# Side-chain swaps in a nanobody against the small subunit of nitrite reductase

The site on the small subunit of nitrite reductase (NADH) from Pseudomonadota posed a mixed chemical problem. Its strands presented valines and tryptophan alongside glutamines and a glutamate, while a nearby helix placed opposite charges side by side. A binder had to cover the greasy surface while giving any polar group it buried a partner in place of water.

Target sequence: MSQSTTQRVESLTNTDAWQAVCEQRDLVSNSGVVVWHDGAQVALFYLPGVHGKTLYAVDNHDPQSGANVIGRGLVGSLKGDLVVASPIYKQHFRLEDGSCLEYPQQRLRVWPVRLNGGVVEVGVA

Starting nanobody (VHH): QLQLVESGGGLVQAGGSMRLSCAASRNVAGYQVGWHRQAPGKQRELVAKIGRTVPSYADSVKGRFTISRDNTKNTVYLQMNSLKVEDTAVYYCAAFIRADFEVYWGQGTQVTVSS

Backbone model:
Amino acid sequence: MSQSTTQRVESLTNTDAWQAVCEQRDLVSNSGVVVWHDGAQVALFYLPGVHGKTLYAVDNHDPQSGANVIGRGLVGSLKGDLVVASPIYKQHFRLEDGSCLEYPQQRLRVWPVRLNGGVVEVGVA
Amino acid sequence: QLQLVESGGGLVQAGGSMRLSCAASRNVAGYQVGWHRQAPGKQRELVAKIGRTVPSYADSVKGRFTISRDNTKNTVYLQMNSLKVEDTAVYYCAAFIRADFEVYWGQGTQVTVSS
Repeated sequence: MSQSTTQRVESLTNTDAWQAVCEQRDLVSNSGVVVWHDGAQVALFYLPGVHGKTLYAVDNHDPQSGANVIGRGLVGSLKGDLVVASPIYKQHFRLEDGSCLEYPQQRLRVWPVRLNGGVVEVGVA
Repeated sequence: QLQLVESGGGLVQAGGSMRLSCAASRNVAGYQVGWHRQAPGKQRELVAKIGRTVPSYADSVKGRFTISRDNTKNTVYLQMNSLKVEDTAVYYCAAFIRADFEVYWGQGTQVTVSS
């Protein structure tokens, strides 16, 4: 008989680092809202009505242009992926993991994000 | 386009209390406003921040410091209790104006905690 042991990483670091950044009423459906967290601008994308995950957090900094603009990007679905397009050079980043469809070396950091009683909280990337 | 002016710093004995104020030149209701500090030889670190209503604190100050805001005066406060020598630093007010995608900083106010 084997015994399975599961360690919860949550209790060690990242859950203790959750910080309130805004409230649910500050979010705009199907659009980016940018917050300042842990020295970075983080773009929050609120997608209510999507089956499964409804809130995504990625860097606002566009690695190609160097500008803080991702939160102004257009959200869509492309090849089965939920993406945001940079408003400058139009490359697409997957909201789930930050990877870029057009340029494999470009990536946005993805931040843990949650709704907790009407409060939006962001963790450590 | 936004000016932040800190006041209330100075010298205080360990165990004492002090309240810092940050006056904003225009309405900052609904935006993230907070306090950072920089001790000699250390990096600037977050102390406390508050969005519309809900605050967050660094672990080192939880239970001792309280951030609050009075939107009728465009002012944010940091109440510091049970002060320690380790709290000695320059304290900076900061605001993130999401419409501008910009962080604005105050000039800083010195807090010195003597043993």

All structures and outcomes here were predicted by a model, and none was checked by experiment. Residues are numbered sequentially along each chain, not by an antibody scheme. Each variant was built on the best design so far, called the template.

## 1. R98Q

The binder's Arg98, in CDR3, rested against target Val33 and Val34. With glutamine there, the nanobody was more likely to bind, by the model, and this variant became the template.

Gln98 kept only the Val34 contact. Elsewhere, binder Lys49 stopped leaning on target Gln19 and gained a hydrogen bond to the backbone of target Trp36. A neutral amide may have been easier than a charge to hold beside the valines in this setting.

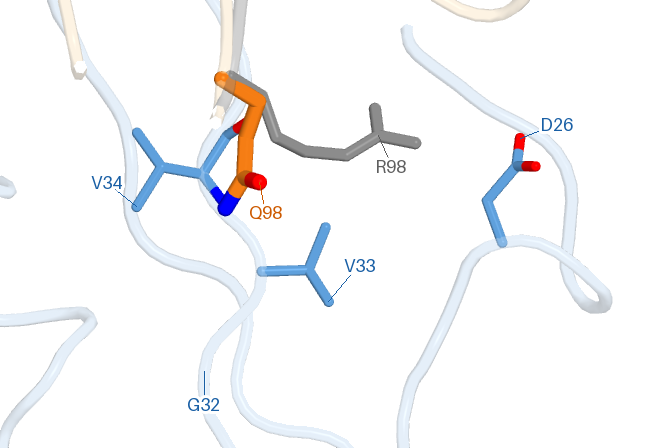
R98Q near target Val33 and Val34, with the old side chain in gray, the new one in orange and target residues in blue. Throughout, dashed lines are the polar contacts of just the one model drawn; the text counts only contacts that most of the models share.

## 2. T53S and S56H

In CDR2, binder Thr53 hydrogen-bonded to target Glu23, partly through the backbone, while Ser56 only grazed target Gln19 and Ala20. Swapping both made binding far less likely in the model.

His56 settled against Gln19, as did binder Lys49, which gave up its bond to target Trp36. Ser53 still bonded to Glu23 but lost the backbone link. That loss was a plausible cause, although this pair could not separate the swaps.

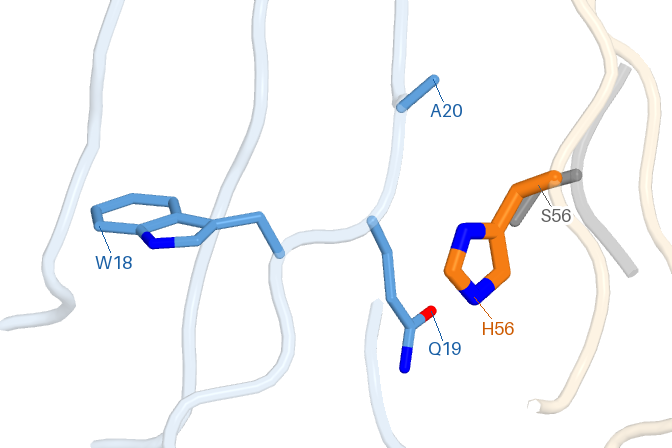
S56H beside target Trp18, Gln19 and Ala20.

## 3. R52E, F96S and F101Y

Binder Arg52 lay against target Glu23 and Arg25 and formed a salt bridge with Asp26. In CDR3, Phe96 covered target Val34, Val35, Trp36 and Gln41, while Phe101 touched target Val34, Asn60, Asn68 and Arg72 and made a backbone hydrogen bond to Gln41.

The model judged this variant much less likely to bind and could not place it reliably. Reversing the charge beside Asp26 and removing a ring from the hydrophobic patch were both plausible costs.

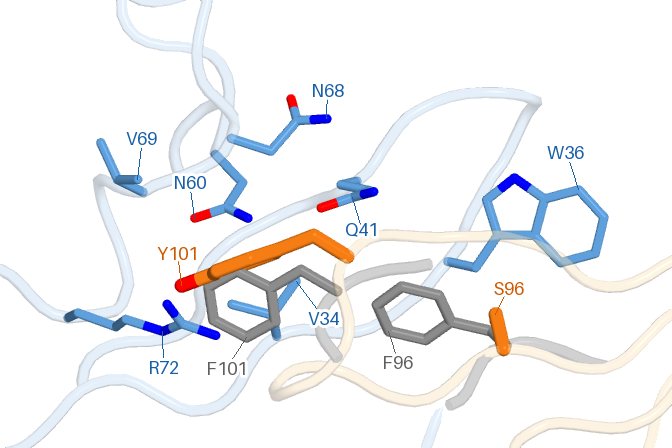
F101Y and F96S laid onto the template's pose, near target Val34, Trp36, Gln41 and Asn68.

## 4. T53S

This swap removed just the methyl group from binder Thr53, the hydrogen-bonding partner of target Glu23. Predicted binding became far less likely, and the template stayed.

Ser53 again kept a bond to Glu23 but lost the backbone one. Threonine's branched side chain restricts backbone motion, so it may have helped hold this part of CDR2 in bonding position.

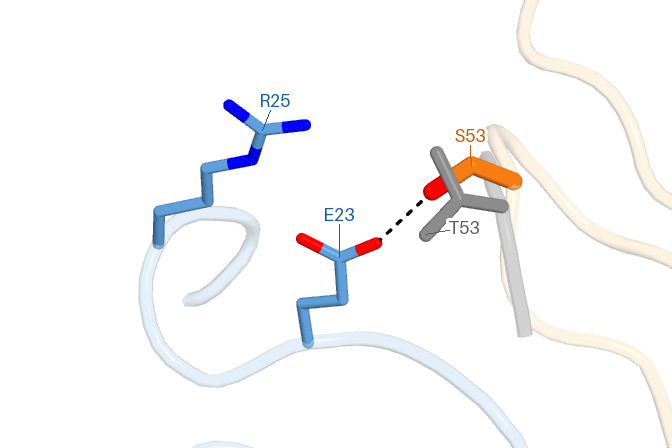
T53S next to target Glu23 and Arg25.

## 5. S56H and F101G

Binder Ser56 scarcely reached target Gln19 and Ala20, whereas the ring of Phe101 spread across target Val34, Asn60, Asn68 and Arg72. The double swap was more likely to bind, by the model, and both changes joined Gln98 in the template.

Gly101 lost the ring's contacts but preserved the backbone hydrogen bond to target Gln41. Binder His56 and Lys49 pressed against Gln19, with Lys49 releasing target Trp36. The ring was evidently dispensable here. The gain could have come from histidine's longer reach, glycine's backbone freedom, or both.

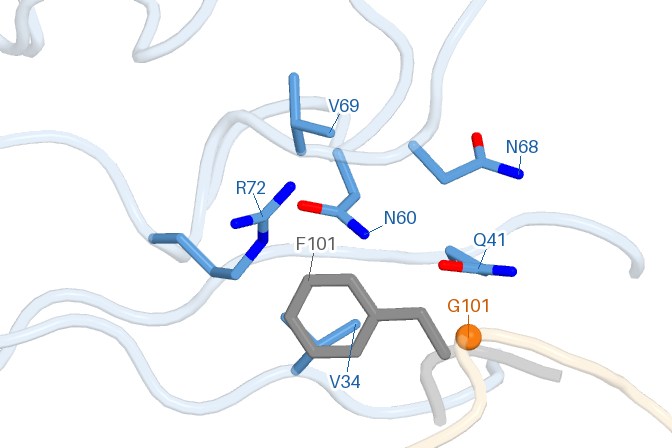
F101G among target Val34, Gln41, Asn60, Asn68 and Arg72.

## 6. V54L, H56Y and V103L

Three binder side chains grew: Val54, which touched target Glu23 and Val119; His56, on target Gln19; and Val103, on target Trp36. By the model, the result was far less likely to bind.

No dependable arrangement of the complex emerged. Leucine preserves valine's hydrophobic character but is longer and branches differently, so crowding was one possible explanation, with the larger tyrosine also a suspect.

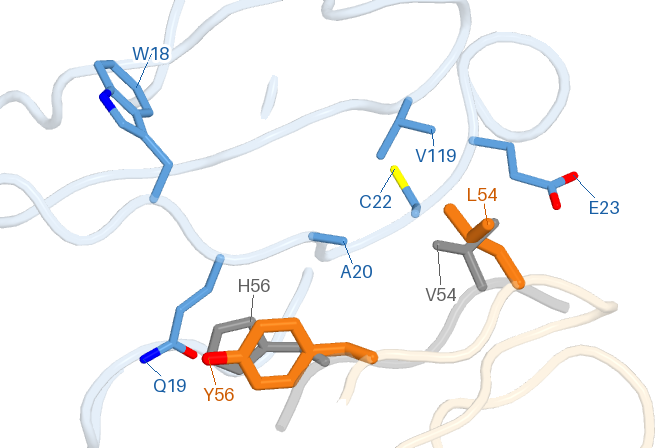
V54L and H56Y near target Gln19, Glu23 and Val119.

## 7. K49M, V54K and Q98L

Binder Lys49 touched and hydrogen-bonded to target Gln19, and Val54 met target Glu23 and Val119. In this template, Gln98 contacted target Val33 and Val34 and bonded to the latter's backbone. Replacing all three sharply lowered the modelled likelihood of binding.

The new contacts could not be established. Methionine and leucine lack the polar tips needed for those hydrogen bonds, and lysine brought a charge toward Val119; any of these could have mattered.

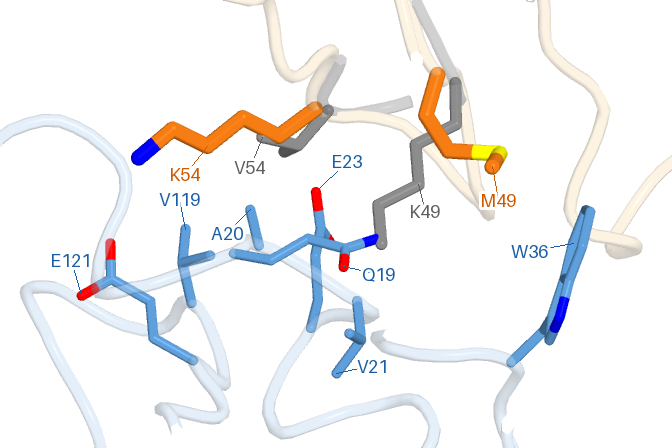
K49M and V54K near target Gln19, Glu23, Trp36 and Val119.

## 8. T53S

Binder Thr53, still bonded to target Glu23, became serine in the template that now carried His56 and Gly101. The variant was less likely to bind, by the model, though the penalty was smaller than in variant 4.

This time the hydrogen bonding to Glu23 survived intact. However, the nanobody shifted on the target, and its Asp59 came close to target Asp16. Serine may have held the orientation less firmly, allowing an unfavorable meeting of acids.

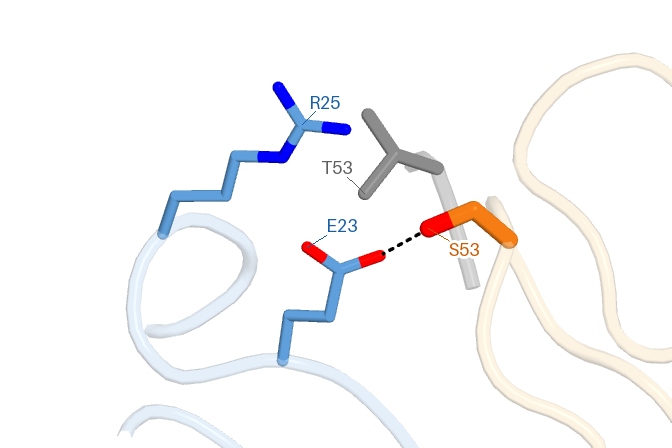
T53S with target Glu23 and Arg25.

## 9. R52N and E102Q

These swaps neutralized binder Arg52, which paired with target Asp26 while lying near the like-charged Arg25, and binder Glu102, which only brushed target Gln41. The model rated binding far less likely and found no trustworthy placement.

Since Glu102 had little contact, losing arginine's salt bridge and long contact surface seemed the likelier cause. Any relief of repulsion from Arg25 was apparently insufficient.

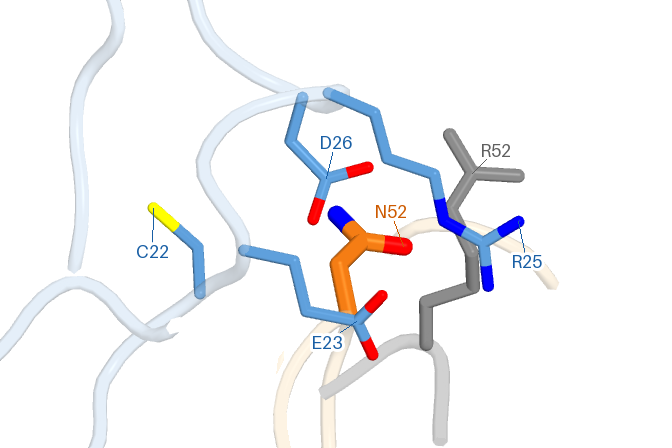
R52N laid onto the template's pose beside target Glu23, Arg25 and Asp26.

## 10. K49H, T53E and Q98Y

Each of these binder positions supplied hydrogen bonds: Lys49 to target Gln19, Thr53 to target Glu23 and Gln98 to the backbone of target Val34. Together, the swaps left the nanobody much less likely to bind in the prediction.

Its position on the target was uncertain. Glu53 could have repelled Glu23, histidine might have fallen short of Gln19, and tyrosine might have fitted poorly beside the valines.

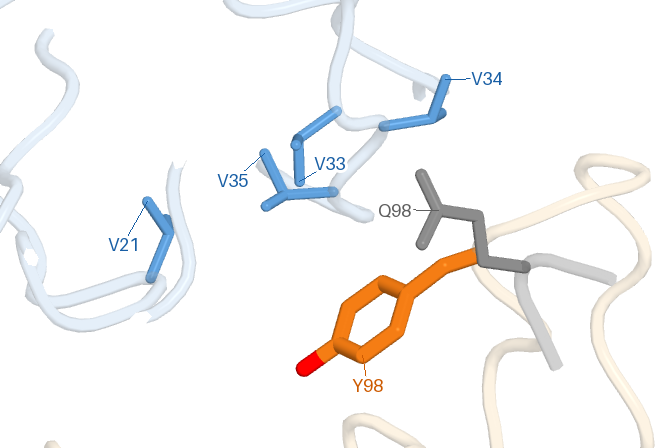
Q98Y laid onto the template's pose near target Val21, Val33, Val34 and Val35.

## 11. H56F, G101L and V103Y

Larger side chains replaced binder His56 against target Gln19, Gly101 at the backbone bond to target Gln41, and Val103 against target Trp36. Binding was far less likely, by the model, and no reliable complex was obtained.

Position 101 had previously held phenylalanine, so size there was an incomplete explanation. Tyrosine crowding Trp36, or a nonpolar ring facing Gln19, could also have contributed.

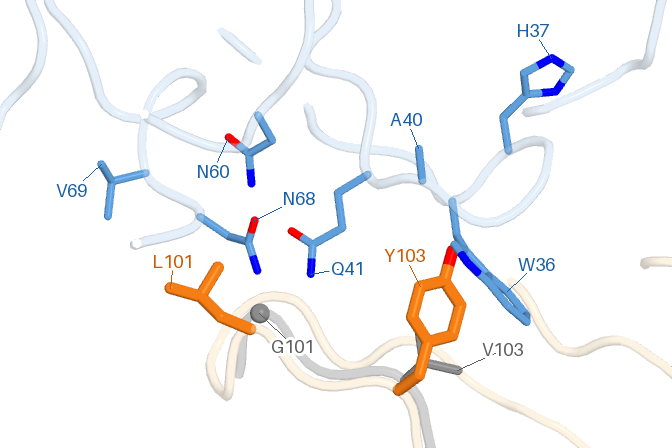
G101L and V103Y laid onto the template's pose near target Trp36, Gln41 and Asn60.

## 12. Y31D

Binder Tyr31, in CDR1, had no lasting contact with the target. With aspartate in its place, the nanobody was about as likely to bind as before, by the model, and the swap was not kept.

Asp31 made no steady contact either, consistent with the neutral result. Elsewhere, binder Arg52 lost its contact with target Glu23, and binder Asp59 approached target Asp16.

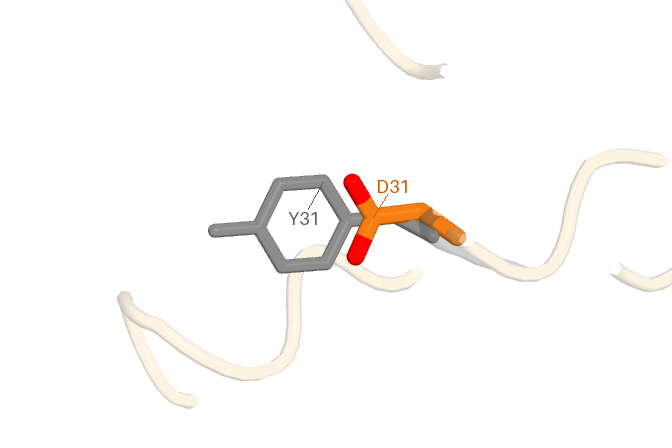
Y31D, with no target residue close enough to be drawn.

## 13. T53S and Q98R

Serine replaced binder Thr53 at target Glu23, and arginine returned in place of Gln98 beside target Val33 and Val34. The model found this pair far less likely to bind.

Arg98 reproduced glutamine's contacts, including the hydrogen bond to the Val34 backbone. Ser53 lost the backbone bond to Glu23, which pointed to CDR2 as the more probable source of the drop.

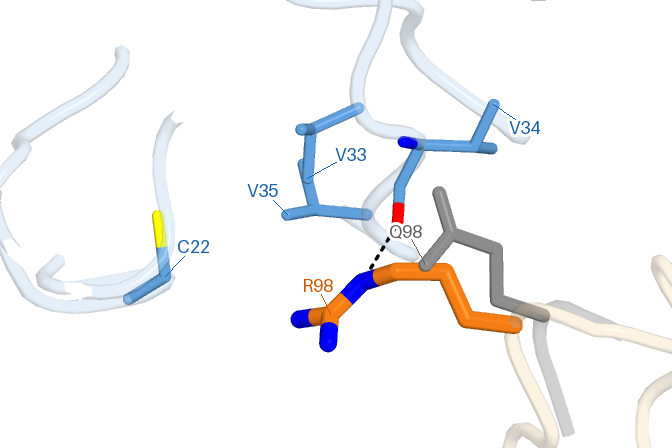
Q98R beside target Val33, Val34 and Val35.

## 14. V103W

Binder Val103, which sat against target Trp36, became a tryptophan itself. This single swap made the nanobody much less likely to bind, according to the model.

No convincing placement remained. Aromatic rings can stack when they have room, but this space probably suited only a compact side chain. The result also made position 103 a stronger suspect in variants 6 and 11.

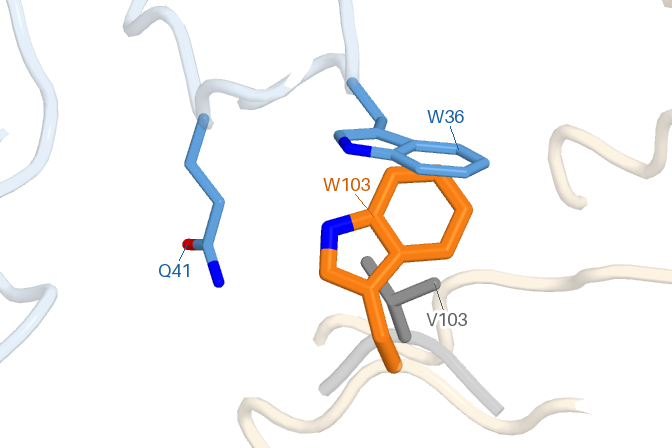
V103W laid onto the template's pose near target Trp36 and Gln41.

## 15. Q32W, H56Q and A94Y

Binder Gln32 lay along target Val35 and Trp36 and hydrogen-bonded to the Trp36 backbone. Binder Ala94 also touched Trp36, and His56 met target Gln19. The computed likelihood of binding fell steeply with these swaps.

The model could not settle on a complex. Two large rings may have overfilled the space around Trp36, and Q32W removed the amide that probably served the backbone there. The effect of H56Q could not be separated.

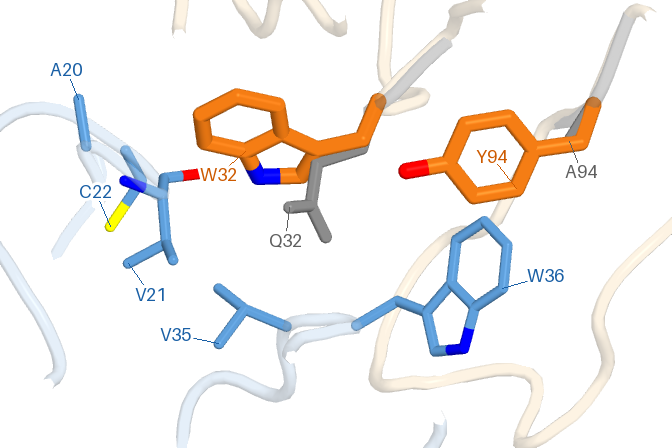
Q32W and A94Y laid onto the template's pose near target Val21, Val35 and Trp36.

## 16. G30N and T53S

Binder Gly30 had no steady target partner, while Thr53 held target Glu23. With both replaced, the variant was far less likely to bind, by the model.

Asn30 found no partner, and Ser53 lost the backbone bond to Glu23. Binder Arg52 no longer rested on target Glu23 or Arg25, and binder Asp59 neared target Asp16. These changes suggested a loosened CDR2, with the part played by Asn30 unclear.

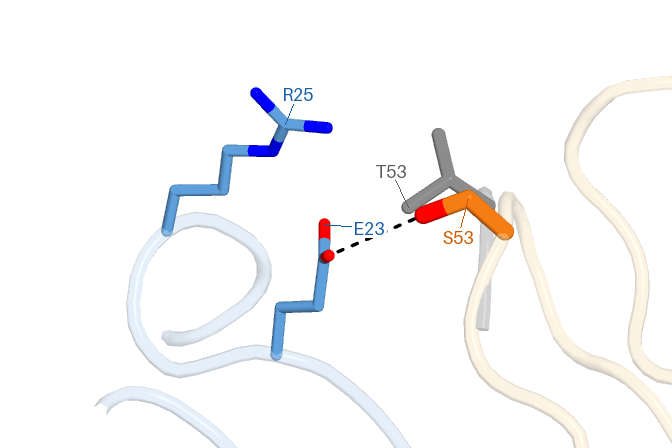
T53S alongside target Glu23 and Arg25.

## 17. Y31D, T53S and Q98R

This variant changed binder Tyr31, which lacked steady contacts, Thr53 at target Glu23, and Gln98 at target Val33 and Val34. By the model it was more likely to bind, and it became the template.

Ser53 kept the full hydrogen bonding to Glu23. Arg98 touched Val33 and bonded to the Val34 backbone. Binder Gln32 gained a hydrogen bond to the backbone of target Val21, while binder Arg52 lost contact with Glu23.

Only Y31D distinguished this variant from variant 13, so a swap that was neutral alone rescued an unfavorable pair. Asp31 still had no steady target contact, leaving the mechanism unexplained. It may have adjusted the loops around its neighbor Gln32.

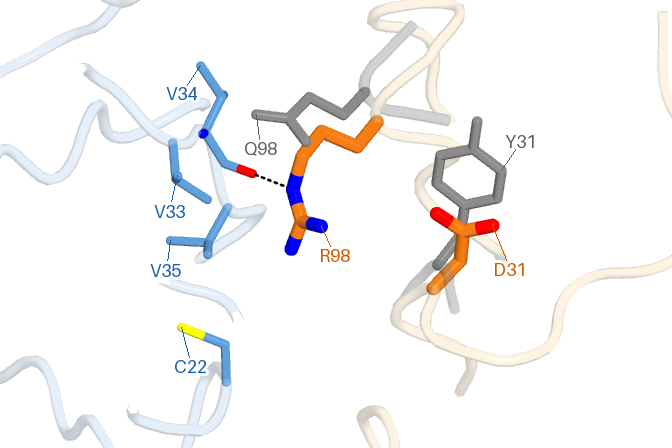
Q98R and Y31D, with target Cys22, Val33, Val34 and Val35.

## The resulting design

Variant 17 was the best overall and, by the model, far more likely to bind than the start, with a confidently predicted interface. It carried Y31D, T53S, S56H and F101G, with position 98 back at arginine.

Final sequence: QLQLVESGGGLVQAGGSMRLSCAASRNVAGDQVGWHRQAPGKQRELVAKIGRSVPHYADSVKGRFTISRDNTKNTVYLQMNSLKVEDTAVYYCAAFIRADGEVYWGQGTQVTVSS

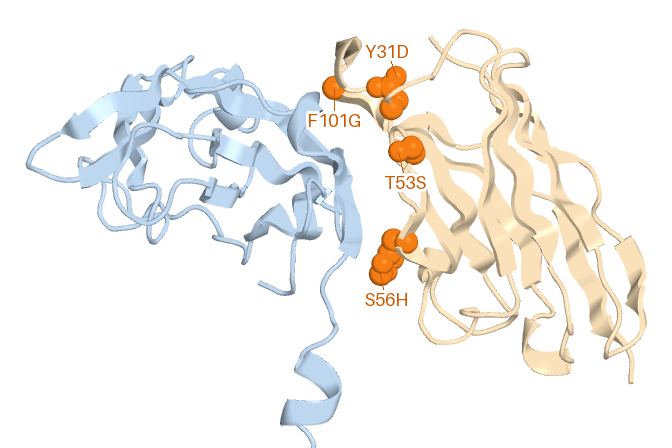
The whole final complex, with the target in pale blue, the binder in pale orange and side chains that differ from the start as orange spheres.

## What this target wants from a binder

The predictions favored a close hydrophobic fit over target Val34, Val35 and Trp36, supplied by an aromatic ring at binder position 96 and a compact valine at 103. Hydrogen bonds involving backbone atoms surrounded that patch: binder Gln32 to target Val21 and Trp36, glutamine or arginine at 98 to target Val34, and Gly101, needing no side chain, to target Gln41.

In CDR2, the favored designs set Lys49 and His56 against target Gln19, Val54 against target Val119, and a positive Arg52 opposite target Asp26. Support for these came from contacts and combined swaps, so their individual weights remained uncertain. Position 53 called for a small hydroxyl residue that preserved the backbone bond to target Glu23. Threonine did so consistently, whereas serine was favored only alongside Asp31 and Arg98.

The predictions argued against extra bulk around target Trp36, most clearly at binder position 103, and against combinations that removed the salt bridge or hydrogen-bonding side chains. They also favored judging each swap in its context, because the effects of individual swaps did not simply add up.